The target is a GH18 domain-containing protein from Eubacteriales.

Target sequence: MAEKLQNETILVNGYAYPSIAPETLDAWLPSLTFLSAFSYGFTEDGQIIDLQDENLRLPAREAGVQSLLVLTPLDRQGVFNNQLVKALLENIPAQEQLIENLLQIVRVKGFFGVDFDFEFVYAENRDAYTDLVRRARERLNAAGYLVTVALAPKTSADQPGLLYQGHDYGGMGQAANFALLMTYEWGYT

Starting nanobody, numbered sequentially like the target: EVQLVESGGGLVQAGGSLRLSCAASGSISNAQTIGWYRQAPGKQRVVVASIILNIVTYYSNSVKGRFTISRDNAKNTVYLQMNSLKPEDTAVYYCWLLMRDGEEYWGQGTQVTVSS

This is the structural model for those sequences.
């Protein structure tokens, strides 16, 4: 799977909430390839729920670090919503609208691309998620932007309840430009 | 400012090959994406191939397997090797830069004509 990504290039991605302490952010930036703004949400009809992330994007730009838009199933109530994922993945028109809205925001806010982070995907929606990521990559790549995907971490016996049957690791490696394996990232405030 | 100059266009029979070159005259150290667009008569300009962050290559479906984009950093030049050319590939081919701050730069274009 990883062999389909660009070999021998080490890309260092850091997830940050906008509430990160500025001195912590400044200390990280020299070591990063990407700073990933956590997070944007969406609606079941494909609209983007915005994030106020100027305190991430502007320092990253000054440091020459590329910002990624992290897309999660964060709903209008600020809650991660697995049913929202299902609703989107079963609605092609909403997916097309989402992709166009992502491209618009990436251009306007100066993101380098989009990171898809749907951590829980029902098994019946696995192929739809892979297809969404692939179509987004085609559209964004055609405009000069990248798509990454965060894949569920490999479980130890101590991680019950992971839904990684809803992630197609092989297909996702083909669908996105890069896959991010979440082995250390906590995404804290 | 960056100026882009394309070369290598011309007339070729179907099934033939051409190699386009695009030389940049200014700094491209901040380039996010370098690529090629084409515009057929009466149609809109569309992407053909690009290199993103000097790591990822993109090809439109119409050229995959036939065209190869490459870059020579020492010469500040990007290339498009076009093989198995078809009459549908007839167009003006433009070199394109997308800078990290969103600025775009375009060359003046080079004509490629593929006869049957």
């Amino acid at each position: 799977m990883a062999e389909k990504l660009q070999n021998e290039t080490i890309l260092v991605n850091g997830y940050a909430y906008p509430s990160i302490a500025p001195e912590t952010l400044d200390a990280w930036l020299p070591s990063l390839t990407f700073l990933s703004a956590f997070s944007y949400g969406f609606t079941e009809d494909g609209q983007i729920i915005d994030l106020q992330d100027e305190n991430l994007r502007l320092p990253a730009r000054e440091a020459g670090v590329q910002s990624l838009l992290v897309l999660t199933p964060l709903d209008r109530q600020g809650v991660f919503n697995n049913q929202l994922v299902k609703a989107l993945l079963e609605n092609i028109p909403a997916q097309e609208q989402l992709i166009e809205n992502l491209l618009q925001i990436v251009r306007v806010k100066g993101f380098f691309g989009v990171d898809f982070d749907f951590e829980f995907v029902y098994a019946e929606n696995r192929d739809a998620y892979t297809d969404l990521v692939r179509r987004a990559r085609e559209r964004l790549n055609a405009a000069g932007y990248l798509v990454t995907v965060a894949l569920a971490p490999k479980t130890s016996a101590d991680q019950p309840g992971l839904l990684y049957q809803g992630h197609d690791y092989g297909g996702m490696g083909q669908a996105a430009n890069f896959a991010l394996l979440m082995t250390y990232e906590w995404g804290y405030t | 400012e960056v100026q882009l100059v394309e070369s290598g266009g011309g007339l070729v029979q179907a099934g033939g090959s051409l190699r386009l070159s695009c030389a940049a005259s200014g700094s491209i150290s901040n380039a996010q994406t370098i690529g090629w667009y084409r515009q057929a008569p009466g149609k809109q300009r569309v992407v053909v191939a690009s290199i993103i962050l000097n790591i990822v290559t993109y090809y439109s479906n119409s050229v995959k397997g036939r065209f190869t984009i490459s870059r020579d950093n020492a010469k500040n030049t990007v290339y498009l090797q076009m093989n198995s050319l078809k009459p549908e590939d007839t167009a003006v081919y433009y070199c394109w830069l997308l800078m990290r701050d969103g600025e775009e730069y375009w060359g003046q274009g080079t004509q490629v004509t593929v006869s049957s």

All structures and binding outcomes here come from predictions of the interface, and none has been checked by experiment.

What happens when the nanobody takes Q32H and I52T together? It comes out far behind the starting design in the prediction. Originally, Q32 lies against the target's F112 and hydrogen bonds to its G144 backbone, while I52 rests on target residues F112, N141, G144 and L146. The mutant cannot be placed reliably, so its contacts are unknown, and neither mutation can be blamed alone. The starting design remains the baseline, the best design so far.

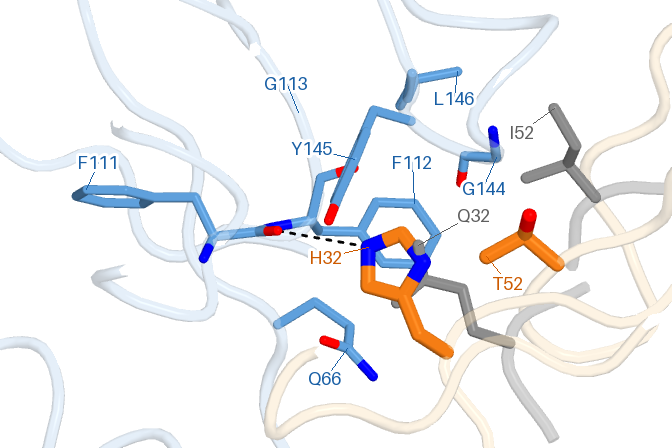
Q32H and I52T are shown near target residues F112, G144 and L146, with old side chains in gray, new ones in orange and the target's in blue. Here and below, any dashes link polar atoms that lie close in one sampled model; a bond that most other predictions lack is treated as absent in the text.

How does L53N affect binding? Predicted affinity is about the same. Leucine at this CDR2 position touches the target's F34 and F112, whereas asparagine keeps only F112, which suggests that the leucine's hydrophobic contact adds little. The baseline keeps L53.

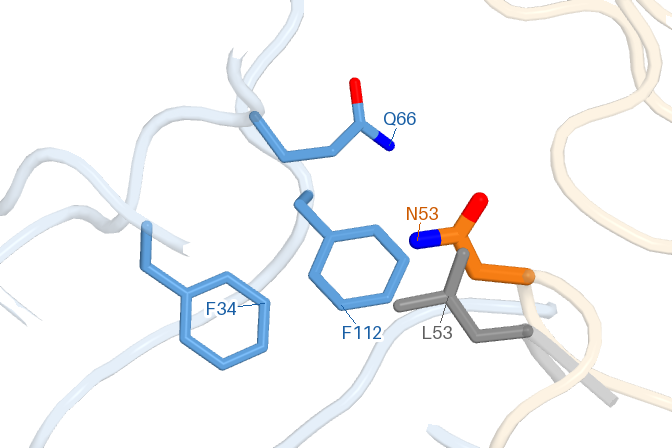
L53N appears beside the target's F34, Q66 and F112.

What does I55L do in the same loop? The modelled interface improves. Isoleucine meets only the target's F178, but leucine also reaches its L11. The two side chains are equal in size, so moving the branch farther from the backbone probably gives a better fit to this hydrophobic patch. I55L joins the baseline.

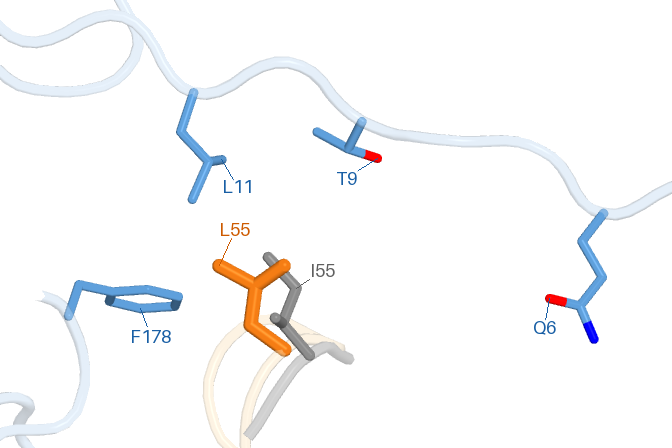
I55L is drawn with target residues including L11 and F178.

What follows from L98N, in CDR3? The nanobody is predicted to bind much more weakly. L98 covers the target's G144 and Y145, while asparagine only grazes Y145. The binder's Q32 also loses its hydrogen bond to target G144, although L55 picks up target F34. These losses may matter to this particular baseline without implying a general need for leucine. The mutation is dropped.

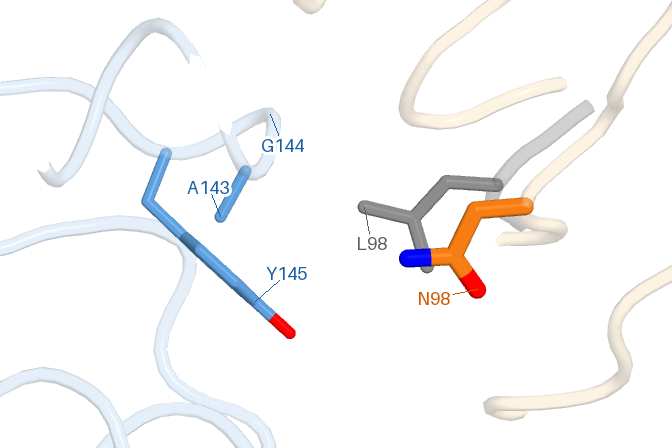
L98N is shown against the target's A143, G144 and Y145.

How do I52Y and Y58F fare as a pair in CDR2? Predicted affinity is far lower. In the baseline, I52 sits on the target's N141, G144 and L146, and Y58 on its N141 and A142. One mutation adds a bulky ring and the other removes a hydroxyl, but the pair yields no dependable bound structure, and this step cannot separate their effects. Neither is kept.

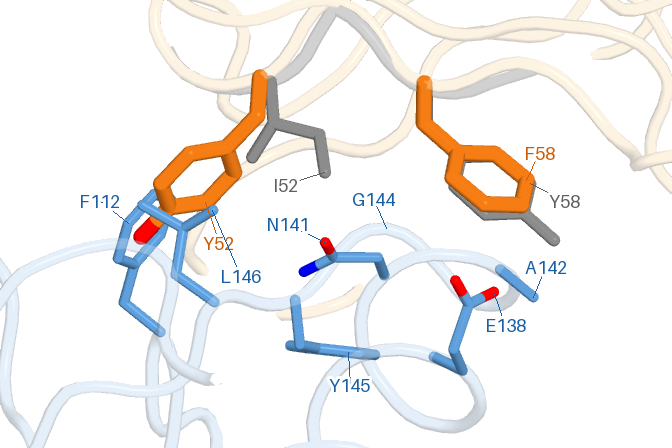
I52Y and Y58F are laid onto the earlier design's pose, near target residues N141, A142, G144 and L146.

What is the effect of T57I, also in CDR2? It is predicted to improve binding. Threonine has no consistent partner, whereas isoleucine settles against the target's L5, a natural pairing of aliphatic side chains. The nanobody also shifts on the target, and its R100 gains a hydrogen bond to target Q66, so the benefit may not be purely local. The baseline now carries I55L and T57I.

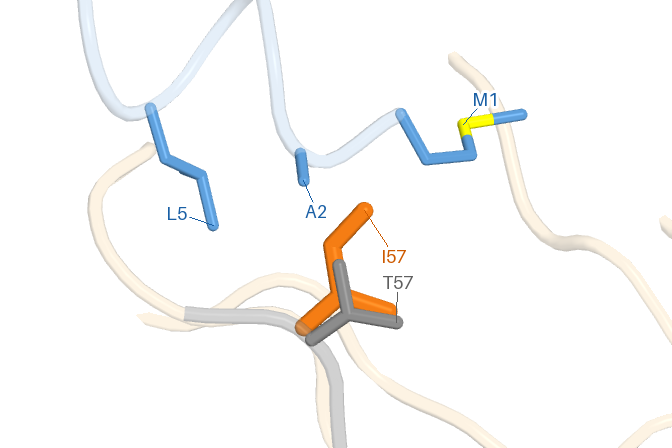
T57I appears with the target's M1, A2 and L5.

How does this baseline respond to L98H? The modelled interface deteriorates sharply. Histidine stays against the target's Y145 but gives up leucine's contact with G144, and the binder's R100 comes away from target Q66. As with asparagine, the disturbance reaches beyond the mutated residue, which may account for part of the cost. L98 stays.

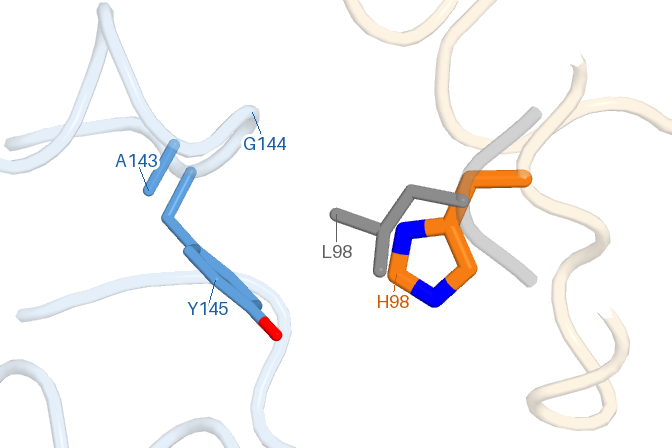
L98H is drawn beside target residues A143, G144 and Y145.

What about S50T, at the start of CDR2? This design falls far behind in the prediction. Serine just brushes the target's N141, and threonine brushes both N141 and A142. Elsewhere the binder's Y37 gains a hydrogen bond to the target's A142 backbone, while R100 loses its hold on target Q66. The extra methyl group may nudge the nanobody into a poorer position. S50 is retained.

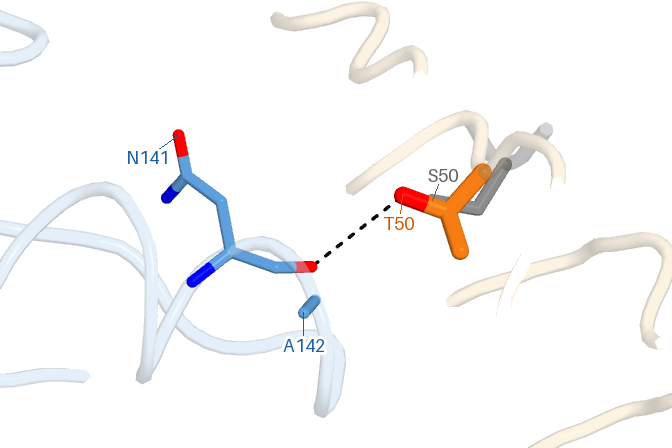
S50T is shown next to the target's N141 and A142.

What do T33S, in CDR1, and Y58L do together? They are predicted to impair binding. Serine preserves threonine's packing and hydrogen bond with the target's G144 backbone. Leucine keeps target N141 but trades A142 for M1 and A2. The binder's Q32 and Y37 even gain hydrogen bonds to the target backbone at F112 and A142, respectively. The contacts do not readily explain the decline or identify the mutation responsible, and both are discarded.

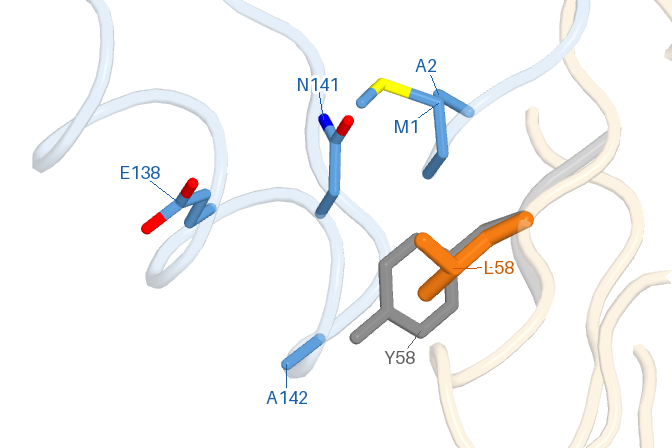
Y58L appears among target residues M1, A2, E138, N141 and A142.

What does I52Y do by itself? Predicted affinity is much lower. I52 nestles among the target's N141, G144, Y145 and L146, and with tyrosine there is no convincing arrangement of the complex. The ring is probably too large for this spot. This mutation could also have been enough to cause the earlier loss when paired with Y58F. The baseline keeps I52.

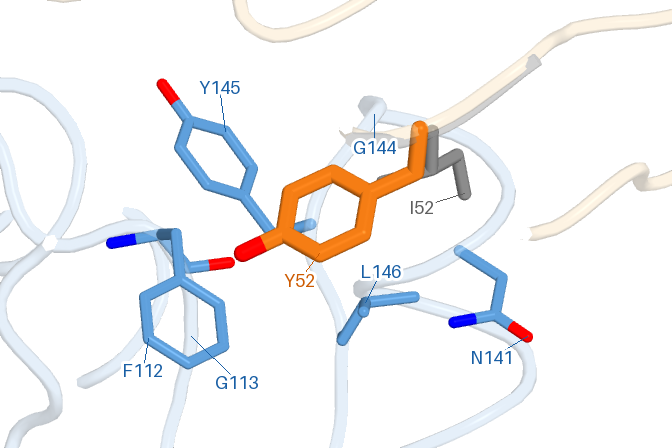
I52Y is laid onto the earlier design's pose beside the target's N141, G144, Y145 and L146.

How does L53N behave now that L55 and I57 are present? It again comes out about level in the prediction. Leucine here touches the target's Q66, F112 and L146. Asparagine keeps F112 and forms a hydrogen bond to Q66, while the binder's R100 loses its own bond to that residue. The gains and losses appear to cancel, and the mutation is not adopted.

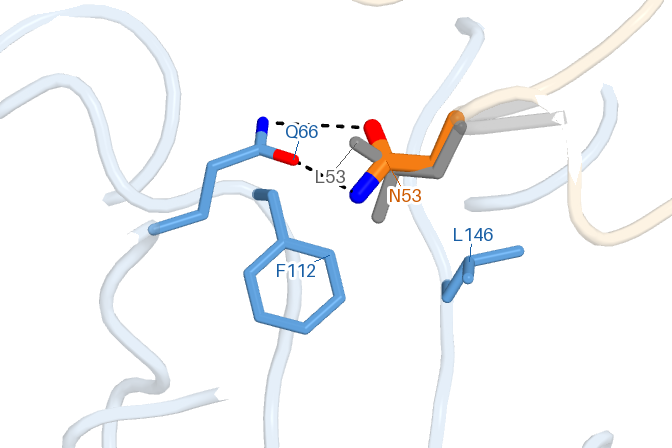
L53N is shown with target residues Q66, F112 and L146.

What happens with S50Y? The mutant is predicted to bind far more weakly. A serine that only skims the target's N141 becomes a large aromatic residue, and no trustworthy binding position emerges. Crowding is a plausible cause, given the result with threonine. The baseline is unchanged.

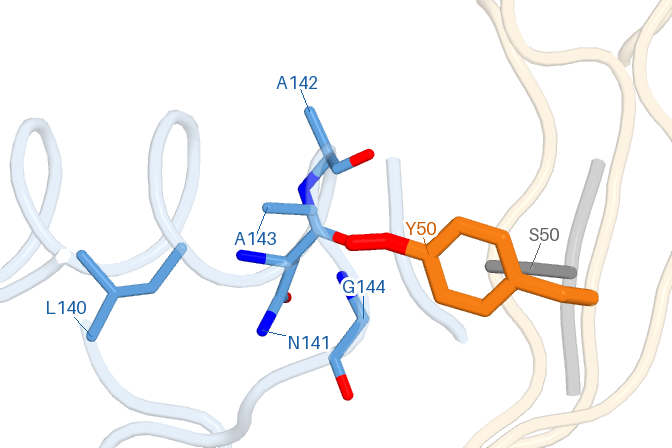
S50Y is drawn along the target stretch from L140 to G144.

And what of S50R? It too lands far behind in the prediction. Arginine is flexible, but it brings length and a positive charge where serine makes only glancing contact with target N141. Its own contacts cannot be read because the complex is so uncertain. Threonine, tyrosine and arginine are all larger than serine, which points to a lack of room. S50 stays.

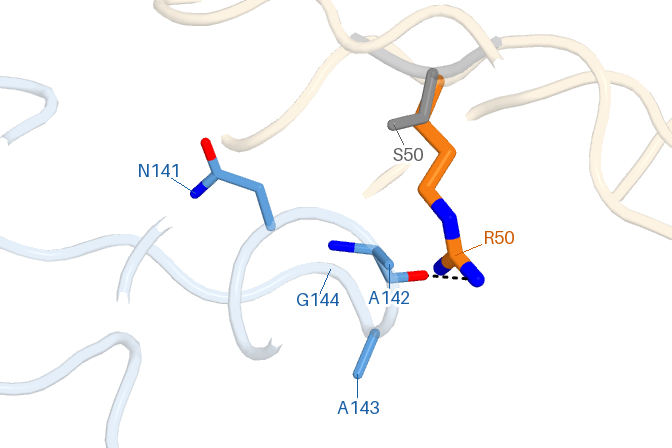
S50R appears near the target's N141, A142, A143 and G144.

How does Y58Q combined with E104R, in CDR3, turn out? The modelled interface deteriorates greatly. Glutamine keeps target N141, loses A142 and hydrogen bonds to R137. E104 has no regular partner, while arginine there bonds to the target's A143 backbone but lies near its R107, another positive charge. The binder's Y37 gains a bond to target A142, but Q32 and I52 leave target Y145, and R100 loses its bond to target Q66. Charge repulsion, the missing aromatic ring or both could be responsible. Neither mutation is carried forward.

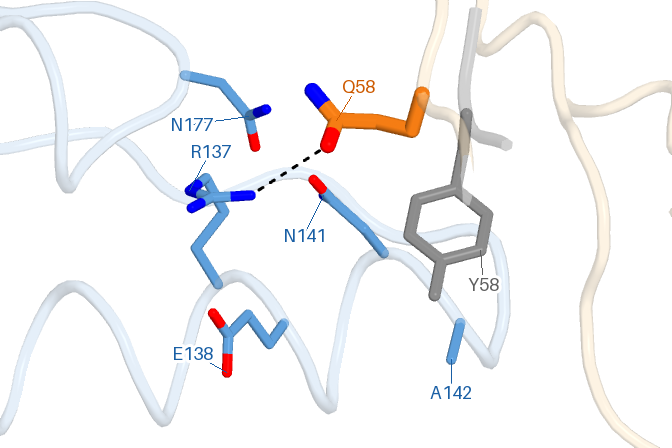
Y58Q is shown with target residues including R137, E138, N141 and A142.

What comes of making L53G and L55Y at once? The nanobody is predicted to bind more tightly. Glycine gives up leucine's packing against the target's Q66, F112 and L146, leaving just a faint contact with F112. Tyrosine at 55 retains target L11, F34 and F178, adds T33 and F112, and hydrogen bonds to Q66, while its backbone pairs with that of target L5. The binder's I52 also reaches target F112 and K64 forms a salt bridge with target E3, though R100 loses its bond to target Q66. Removing the side chain at 53 may clear space for the ring, but neither mutation is tested alone. Both enter the baseline.

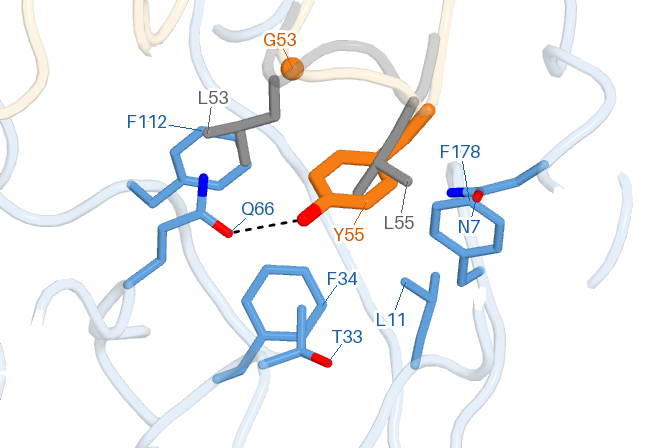
L53G and L55Y are drawn with the target's L11, T33, F34, Q66, F112 and F178.

What does L98D do in this setting? Predicted affinity hardly changes. Aspartate loses target G144 and scarcely reaches Y145. The binder's Q32 loses its bond to target G144 and its contact with Y145, and the K64 salt bridge disappears. In exchange, Q32 bonds to target Q66, and R100 lies against target G110 and bonds to the F111 backbone. This compensation, or firmer anchoring by CDR2, may explain why aspartate is tolerated where asparagine and histidine were costly on earlier baselines. L98 is kept.

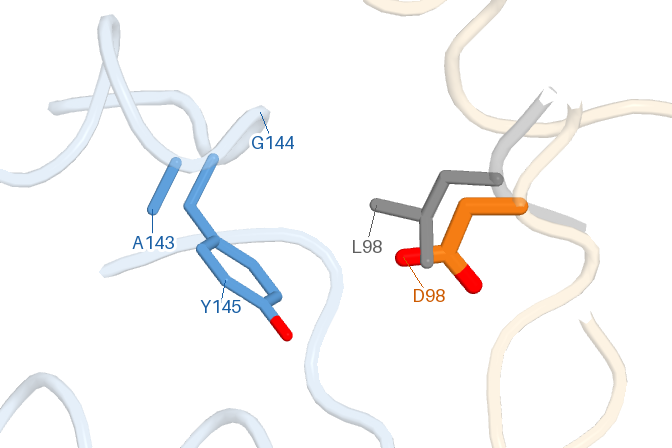
L98D appears beside target residues A143, G144 and Y145.

How does L98F compare? It is predicted to bind about as tightly as the baseline. Phenylalanine rests on the target's Y145 without leucine's G144 contact. The binder's Q32 gains a hydrogen bond to the target's F112 backbone, and K64 loses its salt bridge to target E3. The larger ring seems to offer no net advantage, so the baseline stands.

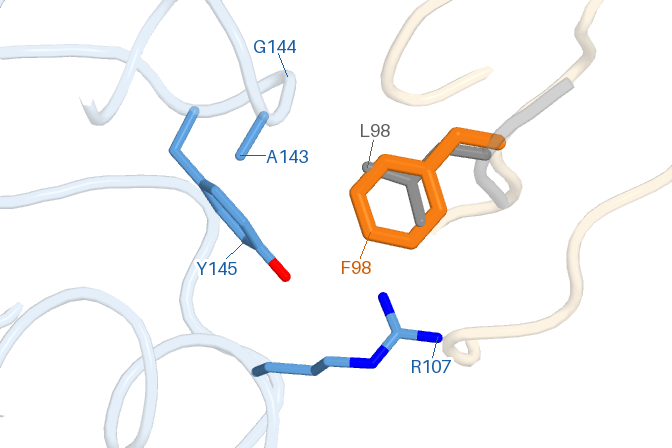
L98F is shown with the target's R107, A143, G144 and Y145.

The best design overall carries L53G, I55Y (by way of leucine) and T57I. It comes out far ahead of the starting nanobody in the prediction, and its interface is modelled with confidence.

Final sequence: EVQLVESGGGLVQAGGSLRLSCAASGSISNAQTIGWYRQAPGKQRVVVASIIGNYVIYYSNSVKGRFTISRDNAKNTVYLQMNSLKPEDTAVYYCWLLMRDGEEYWGQGTQVTVSS

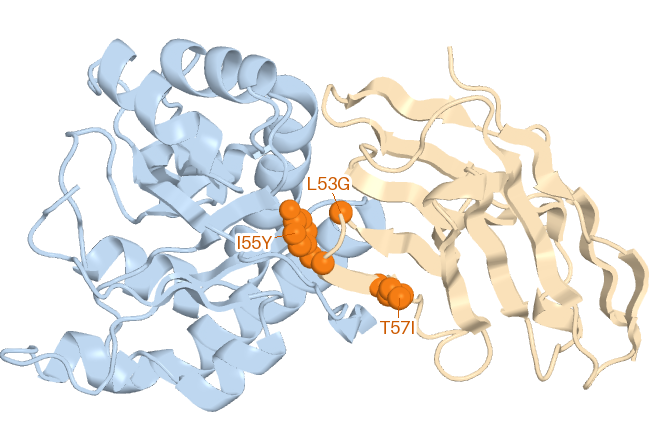
The whole final complex is shown with the target in pale blue, the binder in pale orange and the side chains that differ from the start as orange spheres.

Against this target, the predictions favor an interface carried mainly by CDR2. Binder position 55 suits a large side chain on the hydrophobic patch of target L11, F34, F112 and F178. The best tried is tyrosine, which also hydrogen bonds to target Q66, accompanied by glycine at the fairly tolerant position 53. Position 57 favors an aliphatic residue against target L5, and in the final model the binder's backbone at 55, 57 and 59 pairs with the target's N-terminal segment.

Around target residues 141 to 146, the predictions favor keeping a small serine at binder position 50 and isoleucine at 52. The binder's Q32 and T33, which bond to the target's G144 backbone, and its aromatic Y58 are sensible to retain, although they are changed only in pairs. Leucine is the safest choice at 98, where tolerance appears to depend on the rest of the interface. The changes to avoid are larger residues at 50, tyrosine at 52, asparagine or histidine at 98 and, less certainly, a positive charge near the target's R107. Extra hydrogen bonds alone are a poor guide, since several designs gain them and still have lower predicted affinity.